Biochemist: The target is a GHMP kinase C-terminal domain-containing protein from Chloroflexota: MTLVIGDTGIASPTSVTVGDVRRGWQAEPQRYETIFDAVGRIVYAARDAVQSGDVAALGRLMDENHALLHEMGVSSVELDRLCAAARQAGALGAKLSGGGRGGNMIALAREAEVESVEQALTAAGARRVVTTVVEPKQN

The starting binder is a nanobody: EVQLVESGGGLVQPGGSLRLSCAASGGTFDFNFMGWFRQAPGKEREFVAAILLDGGPTAYADSVKGRFTISADNSKNTAYLQMNSLKPEDTAVYYCAKIDLFLDADWGQGTLVTVSS

Computed backbone of the complex, before any changes:
Amino acid sequence: MTLVIGDTGIASPTSVTVGDVRRGWQAEPQRYETIFDAVGRIVYAARDAVQSGDVAALGRLMDENHALLHEMGVSSVELDRLCAAARQAGALGAKLSGGGRGGNMIALAREAEVESVEQALTAAGARRVVTTVVEPKQN
Amino acid sequence: EVQLVESGGGLVQPGGSLRLSCAASGGTFDFNFMGWFRQAPGKEREFVAAILLDGGPTAYADSVKGRFTISADNSKNTAYLQMNSLKPEDTAVYYCAKIDLFLDADWGQGTLVTVSS
């Protein structure tokens, strides 16, 4: 499977968003119960999709994950724009990434759509776009 | 690389109590959620309880409210689940999770809780 990585060039320190998450959780505890239920279901379904090679299902689970992150207030206008642009260009799914220094999103794409997704991310304001092929087994 | 060490599972009679522990080590110890999920045979993994490790808010599934209490020791990156008034329907493998603000989770291998006469 192929990942297209968009970098906003904006480092988002996690401490900036923790206060918003704390306040939201305290105000609406049941909303976070629903979010954590979704986390459990997404992890279960993602394991199944990887084992069966169902990349379309994996893409949909990535979108669902990003929607939860947006609901929690941990996304940004820039990251939401990049994810939407990737989906409109044919990505199977897109979500912000917690890896590295923050400020990144990842999109899952079939080989045929990779160039379209790369161009869409650049047009949507990504400062850097990197593509990598990820396989379940690397031998 | 995050490692989660779970303990405290076992066999208990209905109405009994157990205390589960989950210690996280390795990786980054930024603000994170620690949580407990459970999975009965043939069922989906379901949420039980979560806590923000800086001593922040907690959340519980409706099925355990009033019976289970999650707590944390931030100096040890450890979450605890006090389970009181246990019922046969609480029988499951209990998984600890460390969940970051991006909802990426690291999971323990699980500890079995059996509630039976």
């Amino acid at each position: 499977m192929t990942l297209v990585i968009g970098d906003t060039g904006i480092a988002s320190p996690t401490s900036v968003t923790v206060g918003d998450v704390r306040r939201g959780w305290q105000a609406e505890p049941q909303r976070y119960e629903t979010i954590f239920d979704a986390v459990g279901r997404i992890v279960y379904a993602a394991r199944d999709a990887v084992q069966s090679g169902d990349v379309a299902a994996l893409g949909r689970l990535m979108d669902e994950n990003h929607a939860l992150l947006h609901e929690m207030g941990v996304s940004s206008v820039e990251l939401d724009r990049l994810c939407a642009a990737a989906r409109q260009a044919g990505a199977l799914g897109a979500k912000l990434s917690g890896g590295g220094r923050g400020g990144n999103m990842i999109a899952l794409a079939r080989e045929a759509e990779v160039e379209s997704v790369e161009q869409a991310l650049t047009a949507a304001g990504a400062r850097r776009v990197v593509t990598t092929v990820v396989e379940p087994k690397q031998n | 690389e995050v490692q989660l060490v779970e303990s405290g599972g076992g066999l208990v009679q209905p109405g009994g109590s157990l205390r589960l522990s989950c210690a996280a080590s390795g990786g980054t110890f930024d603000f994170n959620f620690m949580g407990w999920f459970r999975q009965a045979p043939g069922k989906e993994r379901e949420f039980v309880a979560a806590i923000l490790l800086d001593g922040g808010p907690t959340a519980y599934a409706d099925s355990v409210k009033g019976r289970f209490t999650i707590s944390a020791d931030n100096s040890k990156n450890t979450a605890y689940l006090q389970m009181n008034s246990l019922k046969p329907e609480d029988t499951a493998v209990y998984y600890c999770a460390k969940i970051d603000l991006f909802l990426d989770a690291d999971w323990g291998q699980g500890t079995l809780v059996t509630v039976s006469s």

Numbering runs sequentially along each chain, without an antibody scheme. How does the nanobody sit?

Structural biologist: It lies across a largely helical surface. Its CDR1 and CDR2 loops gather around target V18, R22, W25 and F36, and its framework covers the helix running through G40 and Y44. CDR3 reaches target L68, L69 and M72 and the stretch from K95 to G98. All structures and outcomes here are a model's predictions, not measurements.

Biochemist: Take the binder mutant F33L/G55A. F33 lies against target V21, W25, F36 and M72, while G55 only grazes R22. Is it worth pursuing for binding?

Structural biologist: No, it is predicted to bind worse. L33 keeps target W25 and F36 but loses V21 and M72, and A55 makes no lasting contact. Leucine probably cannot span what the ring does, though G55A may share the blame.

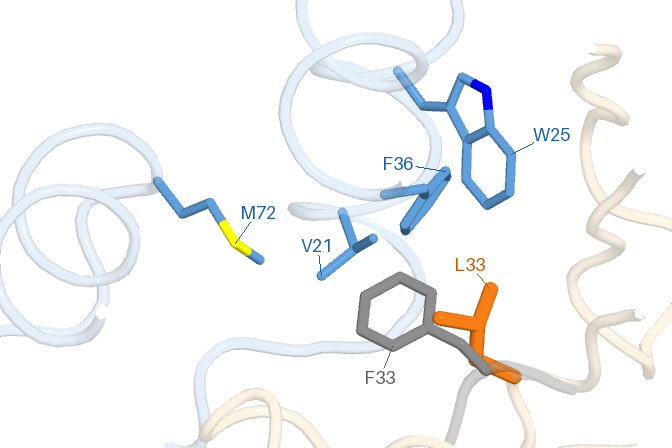
Binder F33L is shown with the old side chain in gray, the new one in orange, and target V21, W25, F36 and M72 in blue. Here and below, any dashes link polar atoms that lie close in one sampled model; a bond that most other predictions lack is treated as absent in the text.

Biochemist: Binder D54 and D104 form salt bridges with target R22 and K95, respectively. Does D54Q/D104T improve complementarity?

Structural biologist: No, predicted binding is essentially unchanged. Q54 just brushes target R22, and T104 has no stable partner. Both bridges seem dispensable, perhaps because water competes well for these charges.

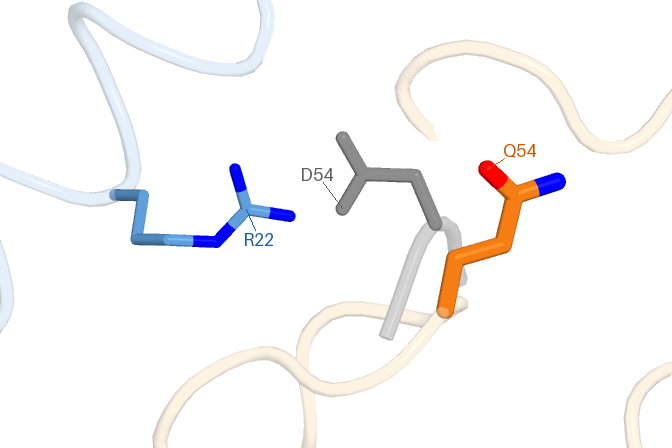
Binder D54Q appears beside target R22.

Biochemist: In CDR3, I99 rests on target F36, and L103 sits among target V39, L68, L69 and M72. Does I99L/L103S strengthen the binder's hold?

Structural biologist: No, modelled binding gets far weaker, and the nanobody can no longer be placed reliably. A small, polar serine would leave that hydrophobic patch unfilled, although I99L could contribute too.

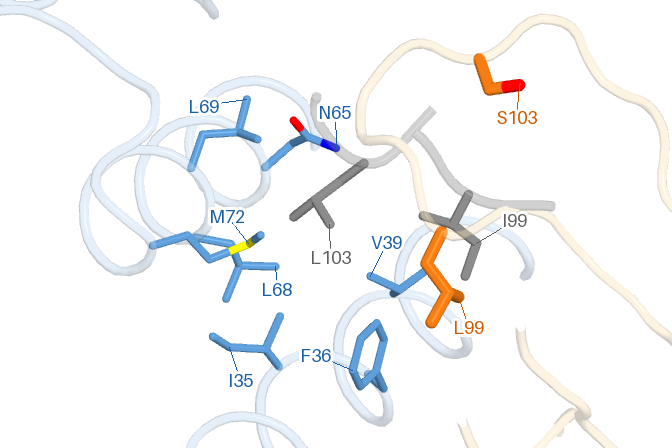
Binder I99L/L103S is overlaid on the earlier pose, near target F36, V39, L68, L69 and M72.

Biochemist: P57N/L103R replaces the same leucine, along with a CDR2 proline that touches target W25 and Q26. How well does this mutant bind?

Structural biologist: Probably far less well than the starting design. The prediction yields no trustworthy arrangement to inspect. Burying arginine's charge among hydrophobic side chains is a plausible cost, but this pair doesn't separate the mutations.

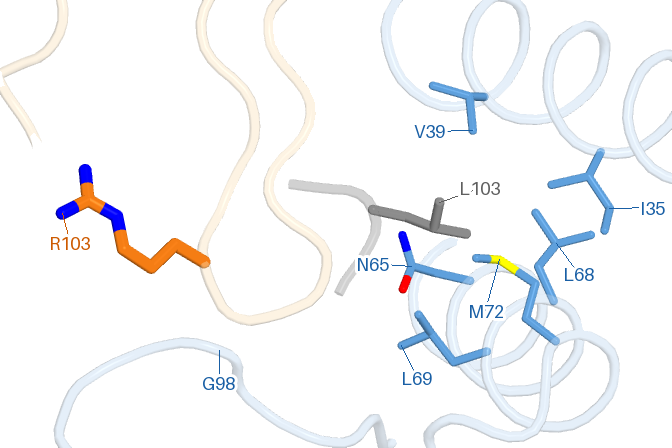
Binder L103R is superimposed on the earlier pose, among target V39, L68, L69 and M72.

Biochemist: Is P57T/L103T, at those same two contact sites, an upgrade?

Structural biologist: No, a large predicted downgrade, again with the placement uncertain. Threonine is shorter and more polar than leucine. Losing binder L103 is the common thread in these three mutants, which suggests it is a hydrophobic anchor.

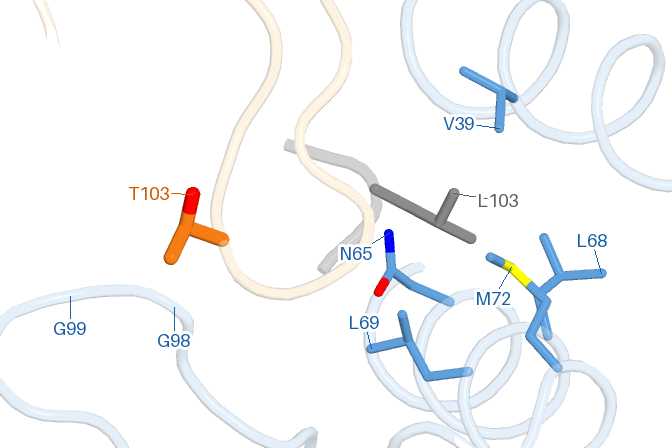
Binder L103T is laid onto the earlier pose, beside target V39, L68, L69 and M72.

Biochemist: F31M/D104Q changes the binder's ring against target V18 and its bridge to target K95. Is that worth pursuing?

Structural biologist: Not for binding, which is predicted to stay about level. M31 has no persistent contact, and Q104 only skims target K95, while framework F37 and R45 pick up target F36 and G40. Neither original side chain looks essential.

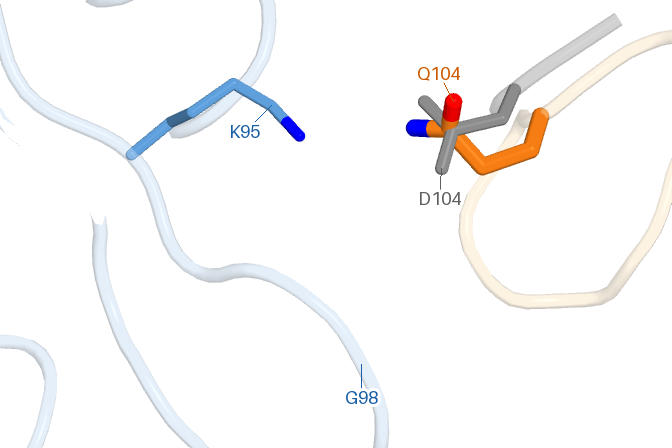
Binder D104Q is shown with target K95 and G98.

Biochemist: Binder A59 touches target W25, and binder L101 touches target V18. Does A59P/L101S improve the fit?

Structural biologist: No, computed binding worsens sharply, with no dependable binding geometry. Proline may distort the strand at the end of CDR2, serine may give up useful hydrophobic contact, or both.

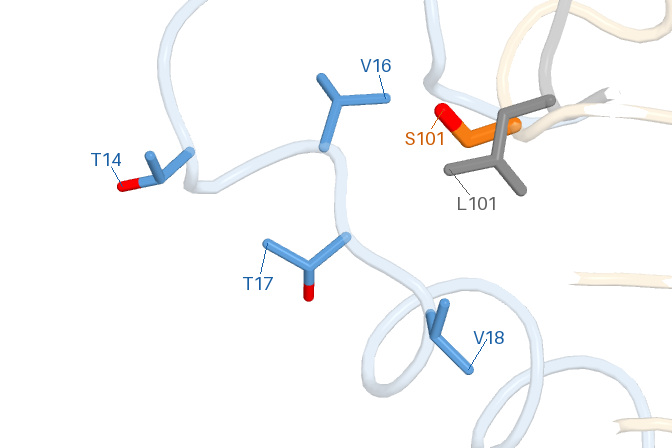
Binder L101S is drawn with target T14, V16, T17 and V18.

Biochemist: Binder L52 leans on target R22 and W25. Does L52Y tighten the hold?

Structural biologist: No, predicted binding stays roughly where it is. Tyrosine keeps both neighbors, adds target V18 and V21, and hydrogen-bonds to the V18 backbone. There is apparently room for a ring, but the contacts don't explain why it brings no gain.

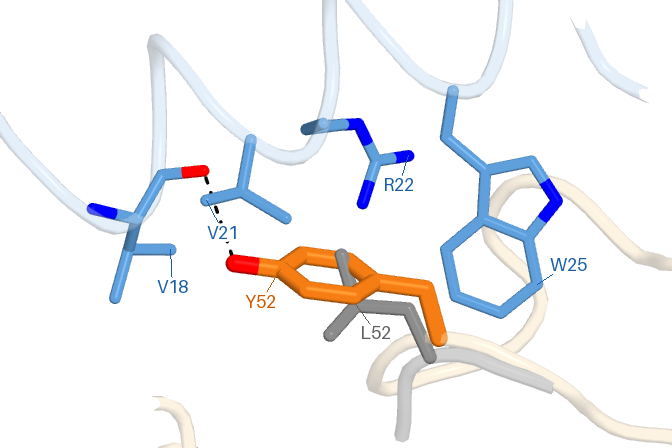
Binder L52Y appears with target V18, V21, R22 and W25.

Biochemist: Binder A50 meets target W25 and F36, and D54 has its bridge to target R22. After A50L/D54S, how well does the nanobody bind?

Structural biologist: Probably about as well as before, in a shifted predicted pose. L50 reaches target F36 and V39, and S54 makes a backbone hydrogen bond with R22. Binder F33, however, slips off target V21 and W25, so gains and losses may cancel.

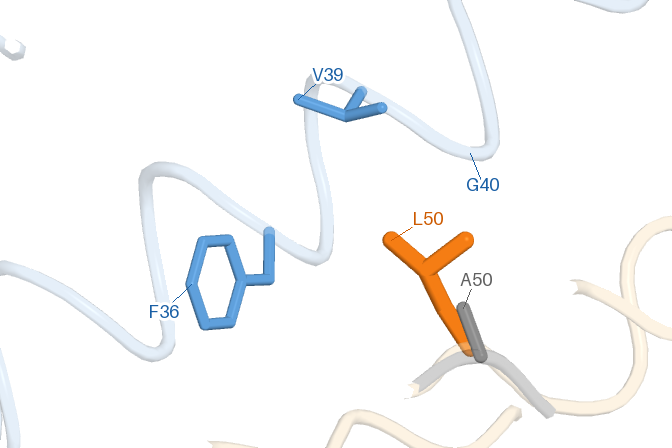
Binder A50L is shown near target F36, V39 and G40, with the old binder laid onto the new pose.

Biochemist: F31D puts a carboxylate where the binder's ring meets target V18. Is it an upgrade?

Structural biologist: Yes, a predicted upgrade, and it becomes the running best. D31 still touches target V18 and adds T14, while framework F37 and R45 gain target V39 and V43. A short polar residue may suit this spot better than phenylalanine or methionine, though the contacts offer no decisive explanation.

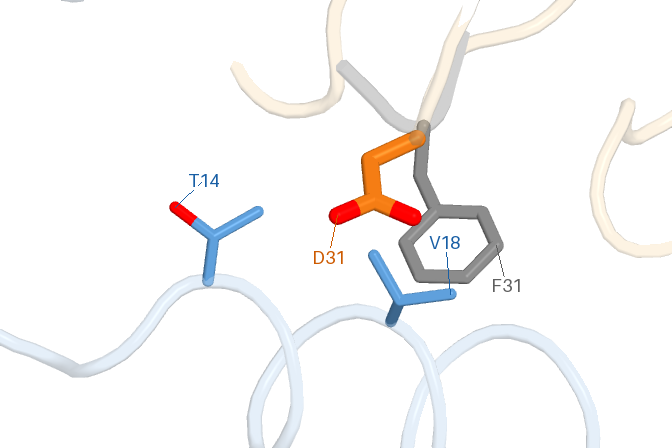
Binder F31D sits beside target T14 and V18.

Biochemist: With F31D carried forward, binder L101 contacts target T17, V18 and V21. Is L101I worth pursuing?

Structural biologist: Not for binding; the prediction hardly moves. I101 retains only target V21, and binder F33 loses target M72. Keeping a hydrophobic side chain here may be enough to break even.

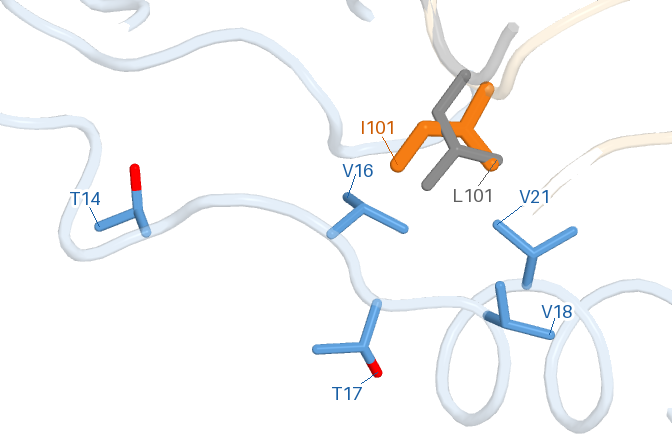
Binder L101I is shown near target T17, V18 and V21.

Biochemist: Binder P57 lies on target W25 and Q26, and binder F102 on target L96 and G98. Does P57N/F102S improve complementarity?

Structural biologist: Yes, predicted binding improves, and both mutations join the running best. N57 keeps target W25 and hydrogen-bonds to the backbone of R22. S102 touches target S97 and makes a backbone hydrogen bond with K95, while binder T58 gains one with target W25. Small polar residues may let these loops settle closer, but neither mutation can take sole credit. P57N's presence here also points to L103R as the trouble in their earlier pairing.

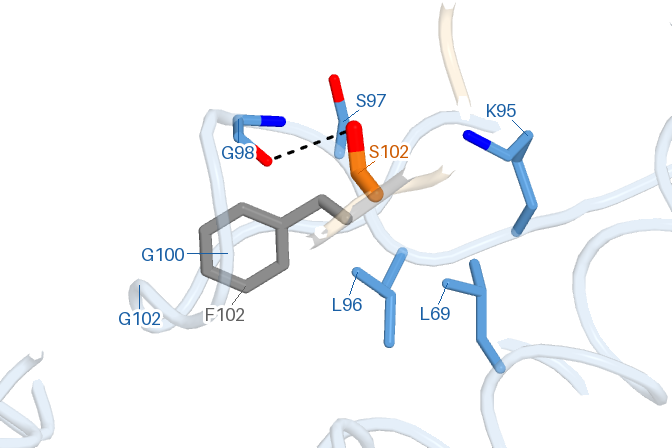
Binder F102S appears alongside target K95, L96, S97 and G98.

Biochemist: N57Q/A59F lengthens the amide bonded to target R22 and enlarges the alanine on target W25. Does it strengthen the hold?

Structural biologist: No, binding is expected to weaken. Q57 hydrogen-bonds to target Q26 instead, and F59 stays on W25. Binder F33, A50 and L52 lose target M72, F36 and W25, respectively. Despite some new contacts elsewhere, the added bulk may disturb neighboring packing.

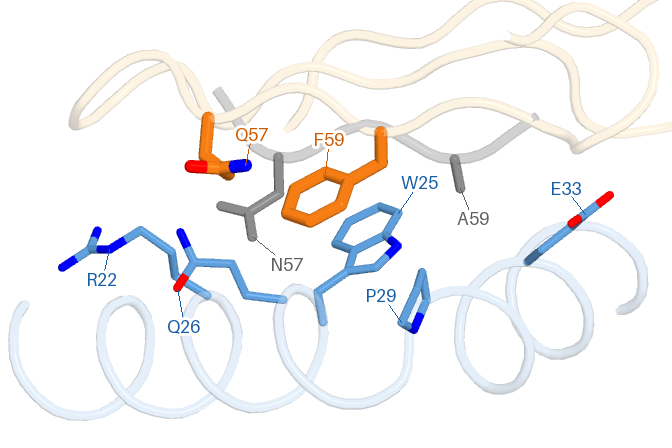
Binder N57Q/A59F is drawn with target R22, W25 and Q26.

Biochemist: In the running best, L101 touches target V18, and D104 pairs with target K95. After L101F/D104E, how well does it bind?

Structural biologist: Probably better than before, by the prediction, so both are carried forward. F101 covers target V18 and V21, which binder L52 now reaches too. E104 keeps the salt bridge and adds a hydrogen bond to target S97. The broader ring, the longer acid or both could be responsible.

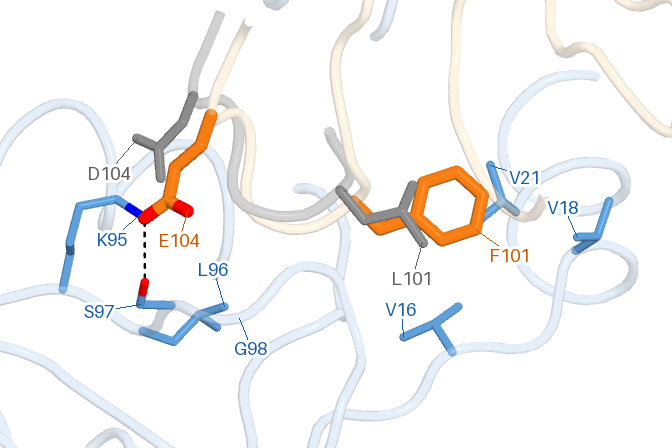
Binder L101F/D104E is shown with target V18, V21, K95 and S97.

Biochemist: Binder N57 now rests against target R22 and W25, with F101 on those two valines. Is N57Y/F101R an upgrade?

Structural biologist: No, a steep predicted downgrade. Y57 keeps its neighbors and adds a hydrogen bond to target Q26. R101 touches target T14, T17 and V18 but leaves V21, and binder L52 loses both valines. Arginine probably breaks up this hydrophobic cluster, though bulk at binder position 57 may also hurt.

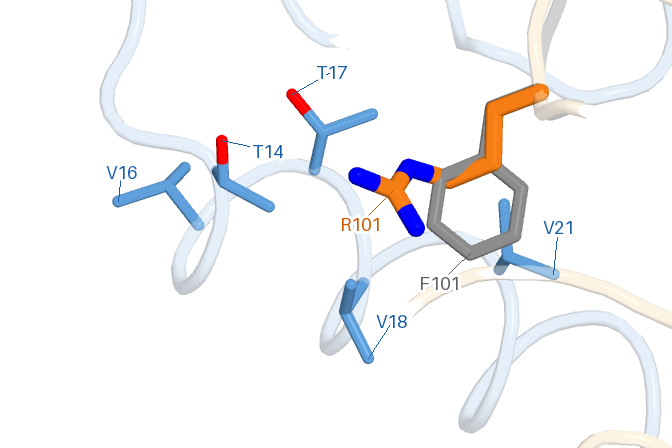
Binder F101R appears near target T14, T17, V18 and V21.

Biochemist: Binder I51 makes only glancing contact with target W25. Is I51L worth pursuing?

Structural biologist: Not for binding, which is predicted to be about the same. L51 is equally peripheral, which may be why little changes, even though binder D31 and I99 lose target V18 and F36. The running best keeps isoleucine.

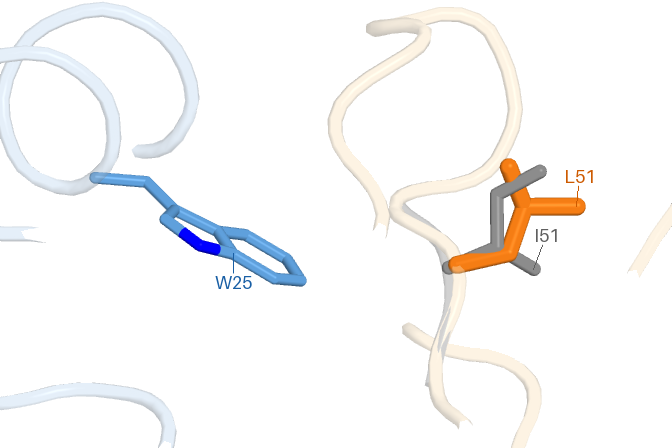
Binder I51L is shown beside target W25.

Biochemist: Which design comes out best overall?

Structural biologist: The one carrying F31D/P57N/L101F/F102S/D104E. It is predicted to bind far better than the start, with a confidently modelled interface.

Its sequence is: EVQLVESGGGLVQPGGSLRLSCAASGGTFDDNFMGWFRQAPGKEREFVAAILLDGGNTAYADSVKGRFTISADNSKNTAYLQMNSLKPEDTAVYYCAKIDFSLEADWGQGTLVTVSS

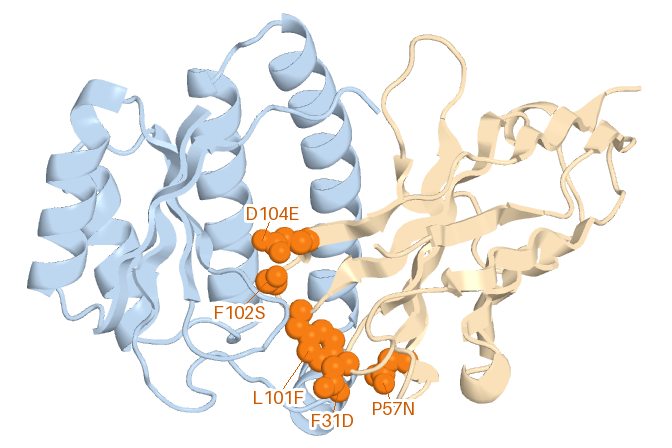
The whole final complex shows the target in pale blue, the binder in pale orange, and the side chains that differ from the start as orange spheres.

Biochemist: So what does this target want from a binder?

Structural biologist: The predictions favor a hydrophobic core with polar residues around it. In the core, they favor leucine at binder 103 against target L68, L69 and M72, and phenylalanine at binder 33 across target V21, W25, F36 and M72. Binder 101 suits a hydrophobe facing target V18 and V21, with phenylalanine in the best design.

Around that core, the favored binder has aspartate at 31 near target V18 and asparagine at 57 beside target R22 and W25. Its serine at 102 and glutamate at 104 offer hydrogen bonds along target K95 to G99. Of these substitutions, only F31D has support on its own.

The predictions discourage polar or charged replacements at binder 101 and 103, a smaller residue at 33, proline at 59, and extra bulk at 57 and 59, though each warning comes from paired mutations. The starting salt bridges at binder 54 and 104 appear optional, and simply adding contacts, as L52Y does, need not improve predicted binding.